# Reading a nanobody interface on a DinB-like domain, one mutation at a time

The target is a DinB-like domain-containing protein, and the sequence here may be only one domain of it. The binder is a nanobody, numbered sequentially along its chain. Every structure and binding outcome below comes from computation; none has been measured at the bench.

Target sequence: MFTRNDDIRNQIWEAISGLNEEQLNLKPTPDHWSTMQVLRHLNLMESLIVKQAHAALEKEQTVSVDKKPYELTLDRSHSVDAPAHLQPPAVPETLANVRYDLEESHQALMHVAQDHDAELLRSKSFLHPVFGEMDLAQWVDFASYHEERHLAQIQDIKQRLGVSRI

Starting design: EVQLVESGGGLVQAGGSLRLSCAASGFLYDDIITTWYRQAPGKEREWVAAISRSGITLYADSVKGRFTISRDNSKNTVYLQMNSLKPEDTAVYYCNVLMFLRGGRGNEYWGQGTQVTVSS

In silico complex, binder last:
């Protein structure tokens, strides 16, 4: 089962638990996302994966694709700008709204993983712009590594803002 | 044109070692990921190990602790050191390189494969 997704999500909530809404919306520099923007980006990515997974499940054709090295998304030494549709808004957001949306998209992703058997998930795919065709089981697992990459980013933001010591 | 040449395969007794090489010729992109796959007769192709340009490594559970992937960027070469080889490691080993372009998306290249045979 896909328990890593829940474990990483819990670490996200723990990492922000000592921050107030002003701190969450504070950008460390004009060119870097705030913690709140990182959280919204996670919601946008998770929602995209859910949408594309449902579209792939509607198709009759089955595929067999290689495992891709998507765990390497943890390598933060290289970054590619998020495409426009995954960019968070520039305006401050409330934690209540972002938390609600993240919980909804998380549950939707876990339902994709839980409501279909493993063979079906491995038989449907869609394109990752860097790693190529990944099946739905890989996409669900990838979401946890993508989130972990951004957990590290949140810790860096906290350190730059001087809030990592609680 | 990018060309991948695998080498280092051969016949070895169980418990032995081999080192595979994947040498890339041509050009460099902003980032490179090299992945080793293997395929035994009658089986689906299996992921083995991967390494990023910065040297972060991943291993399949079946080879963890026995295989080591490494890279020499000055030679555009990735190595797979295979120790404590077992008959079930017998396969054609394929090198796969994913190159990135500015804007994120790049090309994928495959080598032609090198045979590894582990006798009992």
């Amino acid at each position: 089962m896909f328990t890593r997704n829940d474990d990483i999500r819990n670490q996200i909530w723990e990492a922000i638990s000592g921050l107030n809404e002003e701190q969450l919306n504070l950008k460390p520099t004009p060119d870097h996302w705030s913690t709140m923007q990182v959280l919204r980006h996670l919601n946008l990515m998770e929602s995209l994966i859910v949408k594309q997974a449902h579209a792939a499940l509607e198709k009759e054709q089955t595929v067999s694709v290689d495992k891709k090295p998507y765990e390497l998304t943890l390598d933060r030494s290289h970054s590619v700008d998020a495409p426009a549709h995954l960019q968070p808004p520039a305006v401050p957001e409330t934690l209540a709204n972002v938390r609600y949306d993240l919980e909804e998209s998380h549950q939707a992703l876990m339902h994709v993983a839980q409501d279909h058997d493993a063979e079906l998930l491995r038989s449907k795919s869609f394109l990752h712009p860097v790693f190529g065709e990944m099946d739905l089981a890989q996409w669900v697992d990838f979401a946890s590594y993508h989130e972990e990459r951004h957990l590290a980013q949140i810790q860096d933001i906290k350190q730059r803002l001087g809030v990592s010591r609680i | 044109e990018v060309q991948l040449v695998e080498s280092g395969g051969g016949l070895v007794q169980a418990g032995g070692s081999l080192r595979l090489s994947c040498a890339a010729s041509g050009f460099l992109y902003d980032d490179i990921i090299t992945t080793w796959y293997r395929q035994a007769p009658g089986k689906e192709r299996e992921w083995v190990a991967a390494i990023s340009r910065s040297g972060i490594t991943l291993y399949a559970d079946s080879v963890k602790g026995r295989f080591t992937i490494s890279r020499d960027n000055s030679k555009n070469t990735v190595y797979l050191q295979m120790n404590s080889l077992k008959p079930e490691d017998t396969a054609v080993y394929y090198c796969n390189v994913l190159m990135f372009l500015r804007g994120g998306r790049g090309n994928e290249y495959w080598g032609q494969g090198t045979q590894v045979t582990v006798s009992s």

In the starting model, the nanobody sits on target loops around Asp66 to Pro69, Asp75 to Val80 and Pro129 to Phe131, plus a short helical stretch at Glu71 and Leu72. The binder's Ile33, Ala50 and Leu58 rest against the target's Pro69, and Ile33, Ser52, Ile56 and Leu58 cover Leu72. Ser52 and Ser54 hydrogen-bond to Asp75. From the framework, Arg45 forms a salt bridge with the target's Asp66, Tyr37 packs on Asp66 and hydrogen-bonds to the backbone of Lys67, and Trp47 packs on Lys67. In CDR3, Leu98 meets Phe131 and Phe100 meets Val130.

Each trial below changes the working design, meaning the best one so far.

Trial 1. Q: Hypothetically, would p.Ser54Val with p.Arg105Tyr make this binder worse at binding the target or better?
A: Much worse, by prediction, so the starting design remains the working design. The binder's Ser54 hydrogen-bonds to the target's Asp75, while Val54 only grazes it. Ser52 loses its own bond to Asp75 too. Tyr105 does settle on the target's Pro129, where Arg105 made only light contact. Valine's side chain cannot hydrogen-bond, which probably hurts beside an acidic residue.

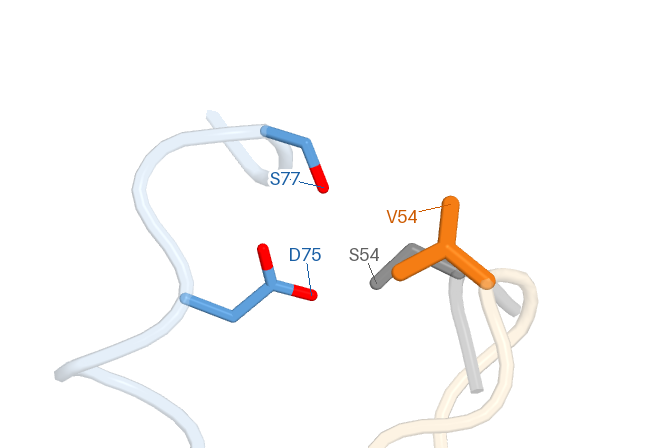
p.Ser54Val near the target's Asp75 and Ser77, with the old side chain in gray, the new one in orange and target residues in blue. Dashes in these pictures mark polar contacts in a single prediction; a bond that most other predictions lack is treated as absent in the text.

Trial 2. Q: Summarise the binding consequence of the p.Asp30Ser and p.Leu58Phe variant for the target.
A: Strongly reduced binding is predicted, and the working design is unchanged. Asp30 only brushes the target's His78, but Leu58 packs against Pro69, Glu71 and Leu72. With both mutations, the model finds no reliable placement for the binder, so the new contacts can't be read. Phenylalanine's extra bulk at 58 is a possible cause, though the pair is not separated.

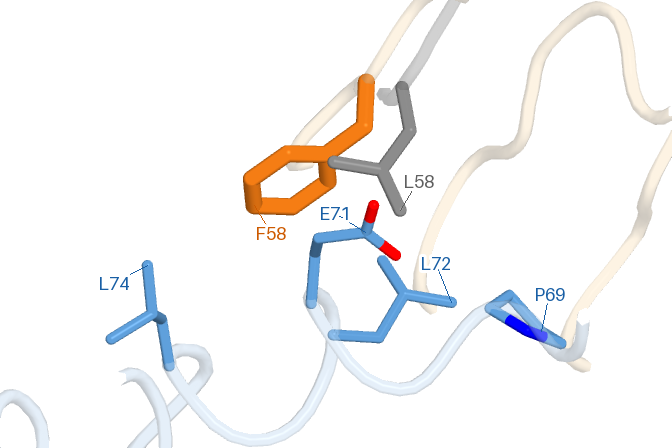
p.Leu58Phe near the target's Pro69, Glu71, Leu72 and Leu74.

Trial 3. Q: Should I expect p.Asp31Leu together with p.Ser52Tyr to boost binding?
A: No, expect a steep decline; the working design stays. Asp31 packs on the target's His78, and Ser52 touches Leu72 and hydrogen-bonds to Asp75. In the variant the binder docks differently: Tyr52 hydrogen-bonds to the target's Glu93 and the backbone of Thr94 and packs on Asn97, while Leu31 holds nothing steadily. Tyrosine is far larger than serine and may not fit the original arrangement.

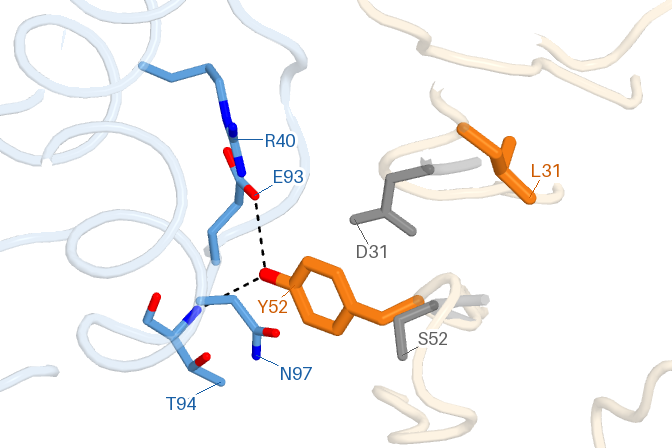
p.Ser52Tyr and p.Asp31Leu near the target's Arg40, Glu93, Thr94 and Asn97, with the old binder laid onto the new pose.

Trial 4. Q: Hypothetically, would p.Asp31Ser with p.Ala50Val make this binder worse at binding the target or better?
A: Much worse, the model predicts, and the working design holds. Asp31 lies on the target's His78 and Ala50 on its Pro69. The variant has no trustworthy docked position, so what replaces those contacts is unknown. Valine is bulkier than alanine, which may crowd the spot beside Pro69, but the serine at 31 could equally be involved.

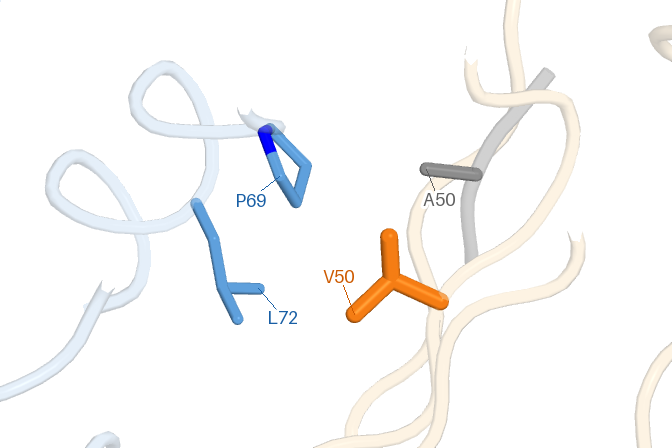
p.Ala50Val near the target's Pro69 and Leu72.

Trial 5. Q: Summarise the binding consequence of the p.Ile56Lys and p.Gly104Met variant for the target.
A: Essentially unaltered binding is predicted, so the working design is kept. Lys56 packs on the target's Leu72 and Asp75, just as Ile56 does. Residue 104 touches the target only lightly with either side chain, and Asp31 picks up a hydrogen bond to His78. Lysine's long carbon chain can plausibly cover Leu72 while its positive charge suits Asp75.

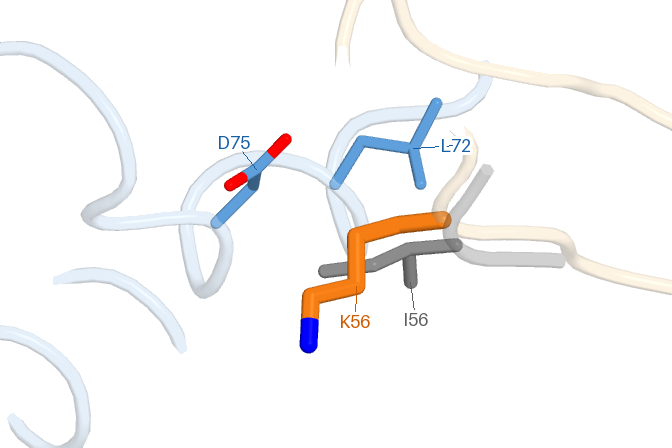
p.Ile56Lys near the target's Leu72 and Asp75.

Trial 6. Q: Should I expect p.Leu58Val alongside p.Arg105Ser to boost binding?
A: No, expect little change; the working design carries on as it is. Val58 still packs on the target's Glu71 and Leu72 but gives up Pro69, which Leu98 now reaches instead. Asp31 gains a hydrogen bond to His78. Residue 105 stays at the fringe, near Pro129. Valine is smaller than leucine but still greasy, which may be why the loss is absorbed.

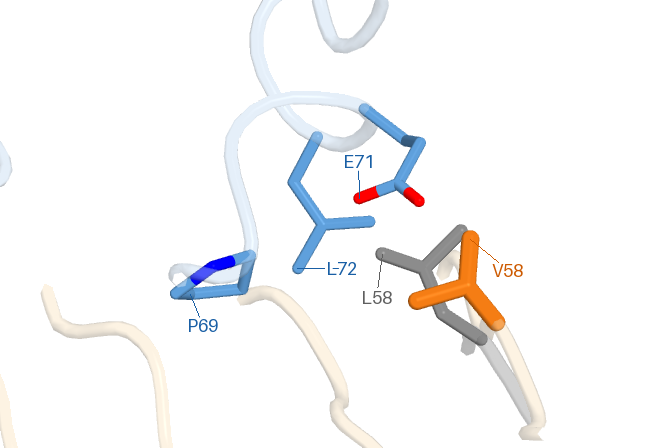
p.Leu58Val near the target's Pro69, Glu71 and Leu72.

Trial 7. Q: Hypothetically, would p.Asp31Glu with p.Arg105Lys make this binder worse at binding the target or better?
A: Neither, to any clear degree, according to the prediction, and the working design is retained. Glu31 packs on the target's His78 as Asp31 does, and Lys105 skims Pro129 much as Arg105 does. Both mutations preserve charge, so a similar result is reasonable.

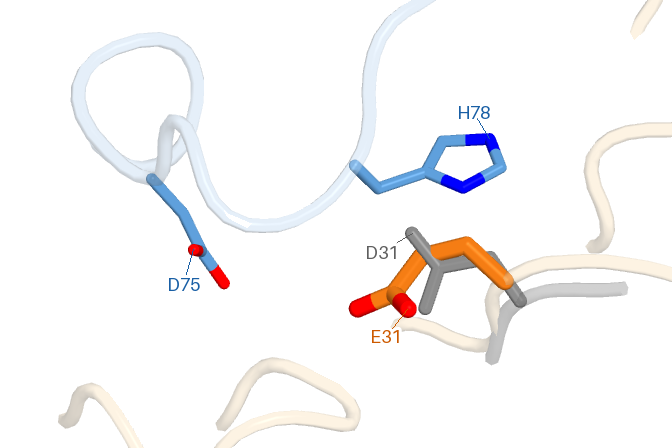
p.Asp31Glu near the target's Asp75 and His78.

Trial 8. Q: Summarise the binding consequence of the p.Ile33Lys and p.Ile51Val variant for the target.
A: Severely reduced binding is predicted, leaving the working design in place. Ile33 packs on the target's Pro69 and Leu72, while Ile51 just reaches Leu72. The model can't place the variant with any confidence. Putting a charged lysine against this greasy patch is a likely problem, although p.Ile51Val comes with it.

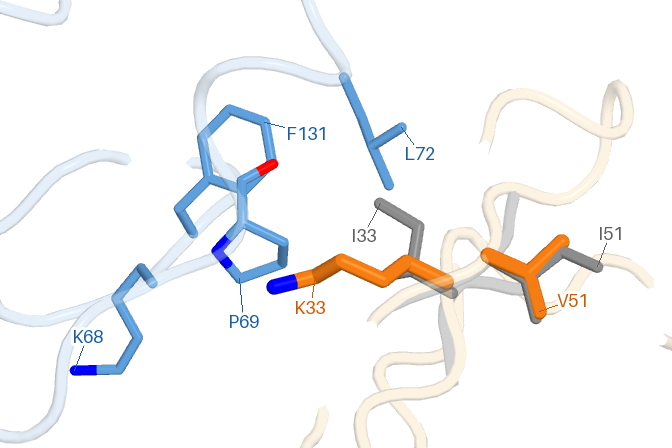
p.Ile33Lys and p.Ile51Val near the target's Lys68, Pro69, Leu72 and Phe131, laid onto the earlier design's pose.

Trial 9. Q: Should I expect p.Asp31Leu together with p.Leu98Val to boost binding?
A: No, expect a decline, so the working design remains. Leu31 only skims the target's His78, where Asp31 packs. Val98 shifts its packing from Phe131 to Val130, and Ile33 loses Pro69. Valine's shorter side chain may explain the lost reach to Phe131, but the two mutations' shares can't be told apart.

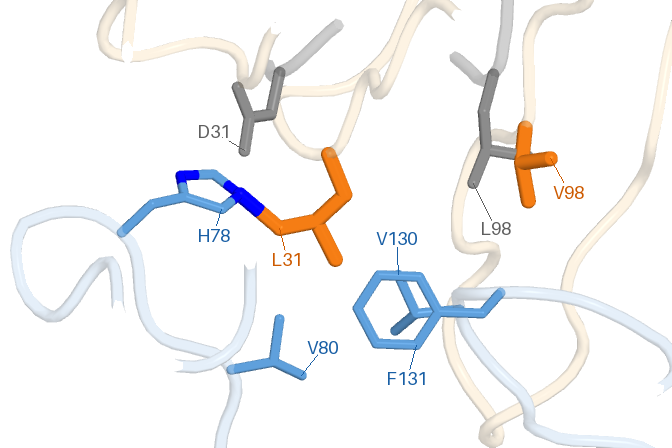
p.Leu98Val and p.Asp31Leu near the target's His78, Val80, Val130 and Phe131.

Trial 10. Q: Hypothetically, would p.Ile33Leu with p.Ile51Val make this binder worse at binding the target or better?
A: Much worse, as modelled, and the working design stands. Ile33 begins on the target's Pro69 and Leu72, with Ile51 at the edge of Leu72, but the variant yields no dependable pose. Leucine is as greasy as isoleucine and the same size, so the contacts don't explain the drop. Either its different branching or the valine at 51 could matter.

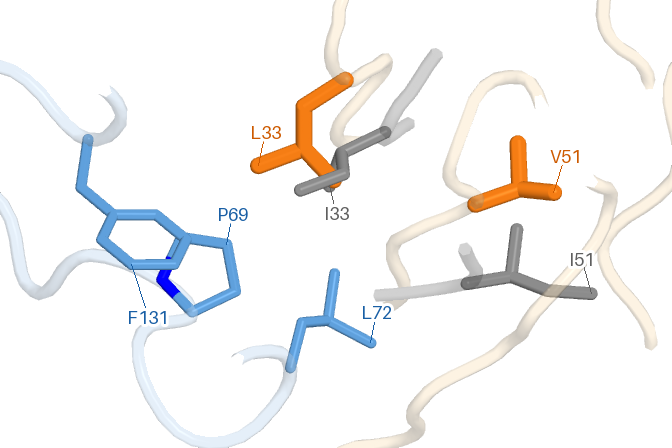
p.Ile33Leu and p.Ile51Val near the target's Pro69, Leu72 and Phe131.

Trial 11. Q: Summarise the binding consequence of the p.Leu28Pro and p.Asp31Asn variant for the target.
A: Enhanced binding is predicted, and this variant becomes the working design. Residue 28 has no steady target contact before or after. Asn31 touches the target's Ser77, His78 and Ser79 only lightly, where Asp31 packs on His78. The backbones of Arg53 and Ser54 gain hydrogen bonds to His78 and Asp75. Asparagine stays polar but sheds a negative charge, perhaps useful near acidic Asp75; the proline's share is unknown.

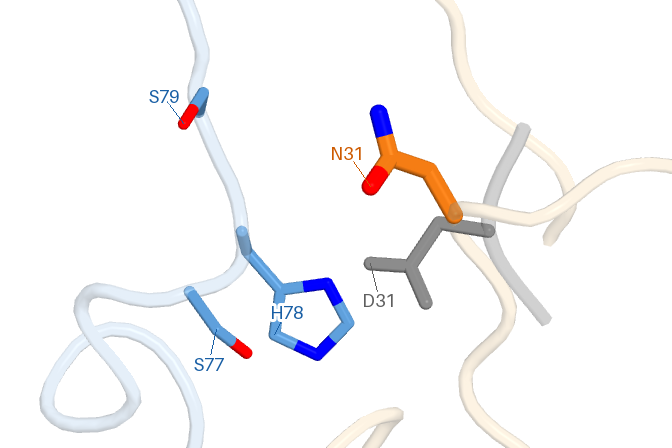
p.Asp31Asn near the target's Ser77, His78 and Ser79.

Trial 12. Q: Should I expect p.Phe100Leu alongside p.Gly106Glu to boost binding?
A: No, expect a sharp decline; the design with Pro28 and Asn31 stays the working one. There, Phe100 packs on the target's His78, Val80 and Val130, but Leu100 keeps only Val130. Glu106 loses the light touch Gly106 has on Pro129 and Val130, and the backbone bonds from Arg53 and Ser54 vanish. Leucine lacks phenylalanine's broad aromatic ring, a probable part of the loss.

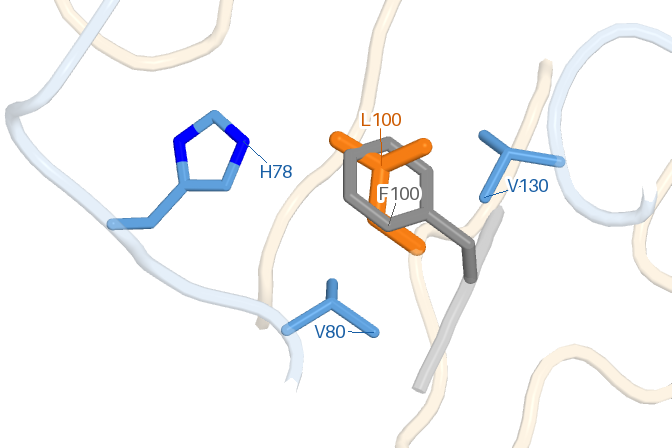
p.Phe100Leu near the target's His78, Val80 and Val130.

Trial 13. Q: Hypothetically, would p.Arg53Asn with p.Leu98Ile make this binder worse at binding the target or better?
A: Better, by prediction, so both mutations join the working design. Arg53 hydrogen-bonds to the backbone of the target's Ser77; Asn53 bonds to Ser77's side chain instead and keeps its backbone bond to His78. Ile98 packs on Pro69 and Val130 as well as Phe131, Leu98's only partner. Asn31 gains a bond to the backbone of Ser79, and Gly104 a backbone bond with Asp81, while Leu58 leaves Pro69. The wider greasy contact at 98 may help, but the pair is not separated.

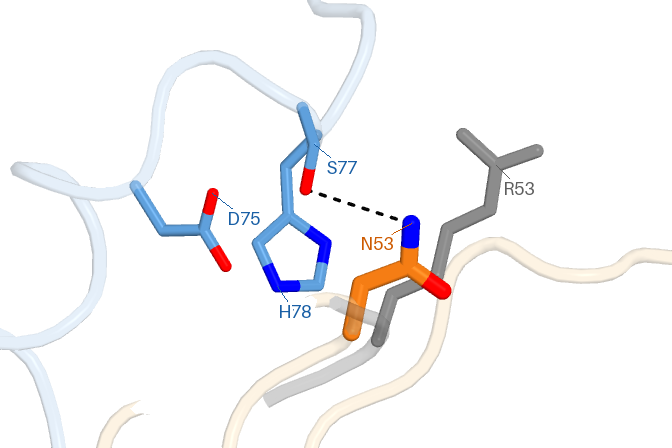
p.Arg53Asn near the target's Asp75, Ser77 and His78.

Trial 14. Q: Summarise the binding consequence of the p.Ser52Arg and p.Leu58Phe variant for the target.
A: Heavily reduced binding is predicted, and the working design is untouched. Ser52 packs on the target's Leu72 and Asp75 and hydrogen-bonds to Asp75; Leu58 packs on Glu71 and Leu72. The variant has no believable placement. Arginine's charge should suit Asp75, so the added bulk at both positions is the likelier trouble.

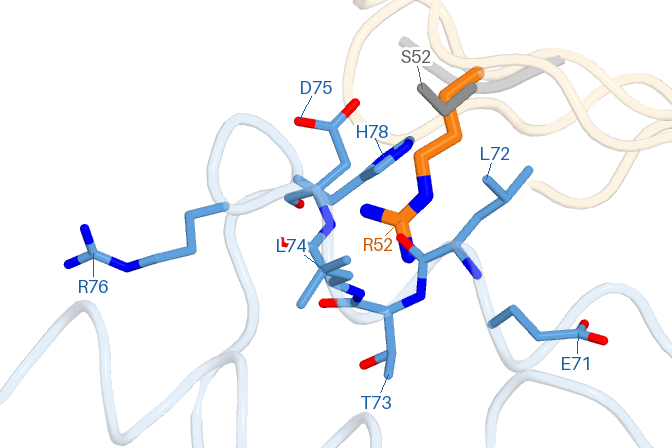
p.Ser52Arg near the target's Glu71, Leu72, Thr73, Leu74, Asp75, Arg76 and His78, laid onto the earlier design's pose.

Trial 15. Q: Should I expect p.Asn31Asp together with p.Ile98Leu to boost binding?
A: No, expect a large decline, with the working design kept. Asp31 still hydrogen-bonds to the target's His78 but loses the backbone of Ser79. Leu98 keeps Pro69 and Phe131 but drops Val130. Asn53 also loses its hydrogen bonds to Ser77 and His78. The restored negative charge at 31 may be unwelcome, though the leucine could contribute.

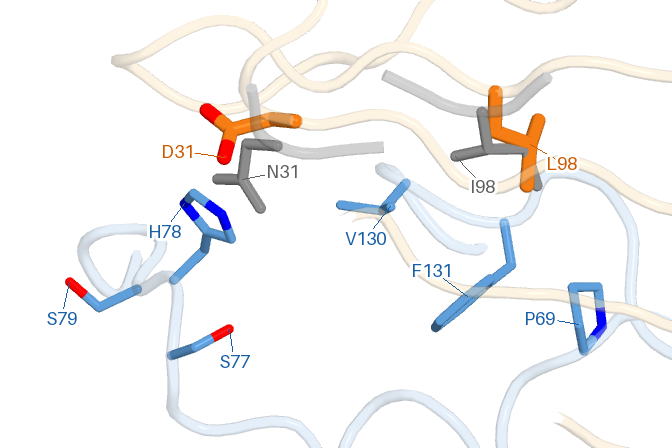
p.Ile98Leu and p.Asn31Asp near the target's Pro69, Ser77, His78, Ser79, Val130 and Phe131.

Trial 16. Q: Hypothetically, would p.Ile33Phe with p.Phe100Trp make this binder worse at binding the target or better?
A: Worse, the model suggests, and the working design does not change. Phe33 holds the target's Leu72 and Phe131 but gives up Pro69 and His78. Trp100 keeps Val80 and Val130 but also leaves His78. Hydrogen bonds from Asn31 to Ser79 and from Asn53 to Ser77 and His78 disappear. Both new side chains are larger, which may disturb a close fit.

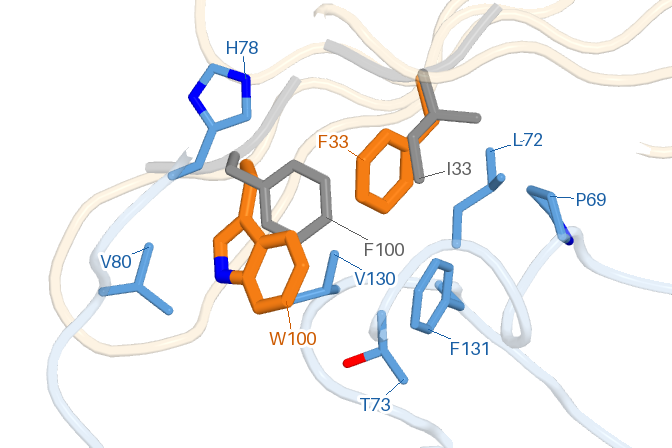
p.Phe100Trp and p.Ile33Phe near the target's Pro69, Leu72, Thr73, His78, Val80, Val130 and Phe131.

The best design overall is the one from trial 13, carrying p.Leu28Pro, p.Asp31Asn, p.Arg53Asn and p.Leu98Ile. It is predicted to bind far better than the starting design.

Final design: EVQLVESGGGLVQAGGSLRLSCAASGFPYDNIITTWYRQAPGKEREWVAAISNSGITLYADSVKGRFTISRDNSKNTVYLQMNSLKPEDTAVYYCNVIMFLRGGRGNEYWGQGTQVTVSS

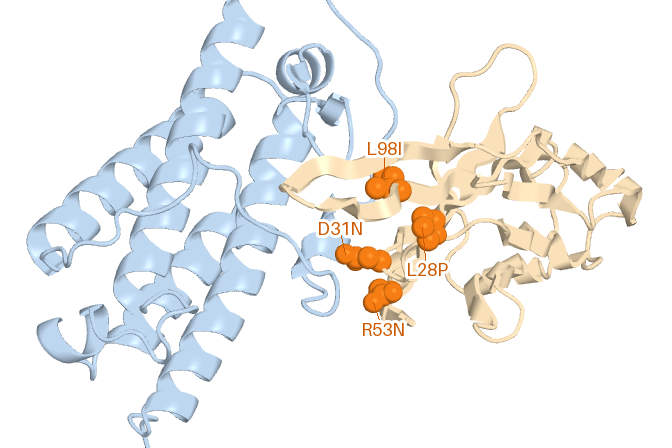
The whole final complex, with the target in pale blue, the binder in pale orange and the side chains that differ from the start as orange spheres.

What does this target want from a binder? The predictions favor a greasy centre with a polar rim. At the centre, Ile33 and Ile98 cover the target's Pro69, Val130 and Phe131, and Phe100 covers His78, Val80 and Val130. Every replacement tried at 33 and 100 sits in a losing pair, as do valine and a return to leucine at 98. Position 58 seems to want a modest greasy side chain: leucine serves, valine is tolerated, and phenylalanine appears in two failures. Position 56 accepts isoleucine or lysine.

Around Asp75, small serines at 52 and 54 look best. Bulky tyrosine or arginine at 52, and valine at 54, all occur in failing pairs. Asparagine at 31 and 53 suits the stretch from Ser77 to Ser79, whereas leucine at 31 fares badly in both its pairings. Position 105 lies at the edge and takes lysine or serine without much change.

The framework contacts, especially Arg45 with Asp66, go untested but persist in the final model, so keeping them is sensible. Since every trial pairs two mutations, these are leanings; single-mutation tests would show which change matters.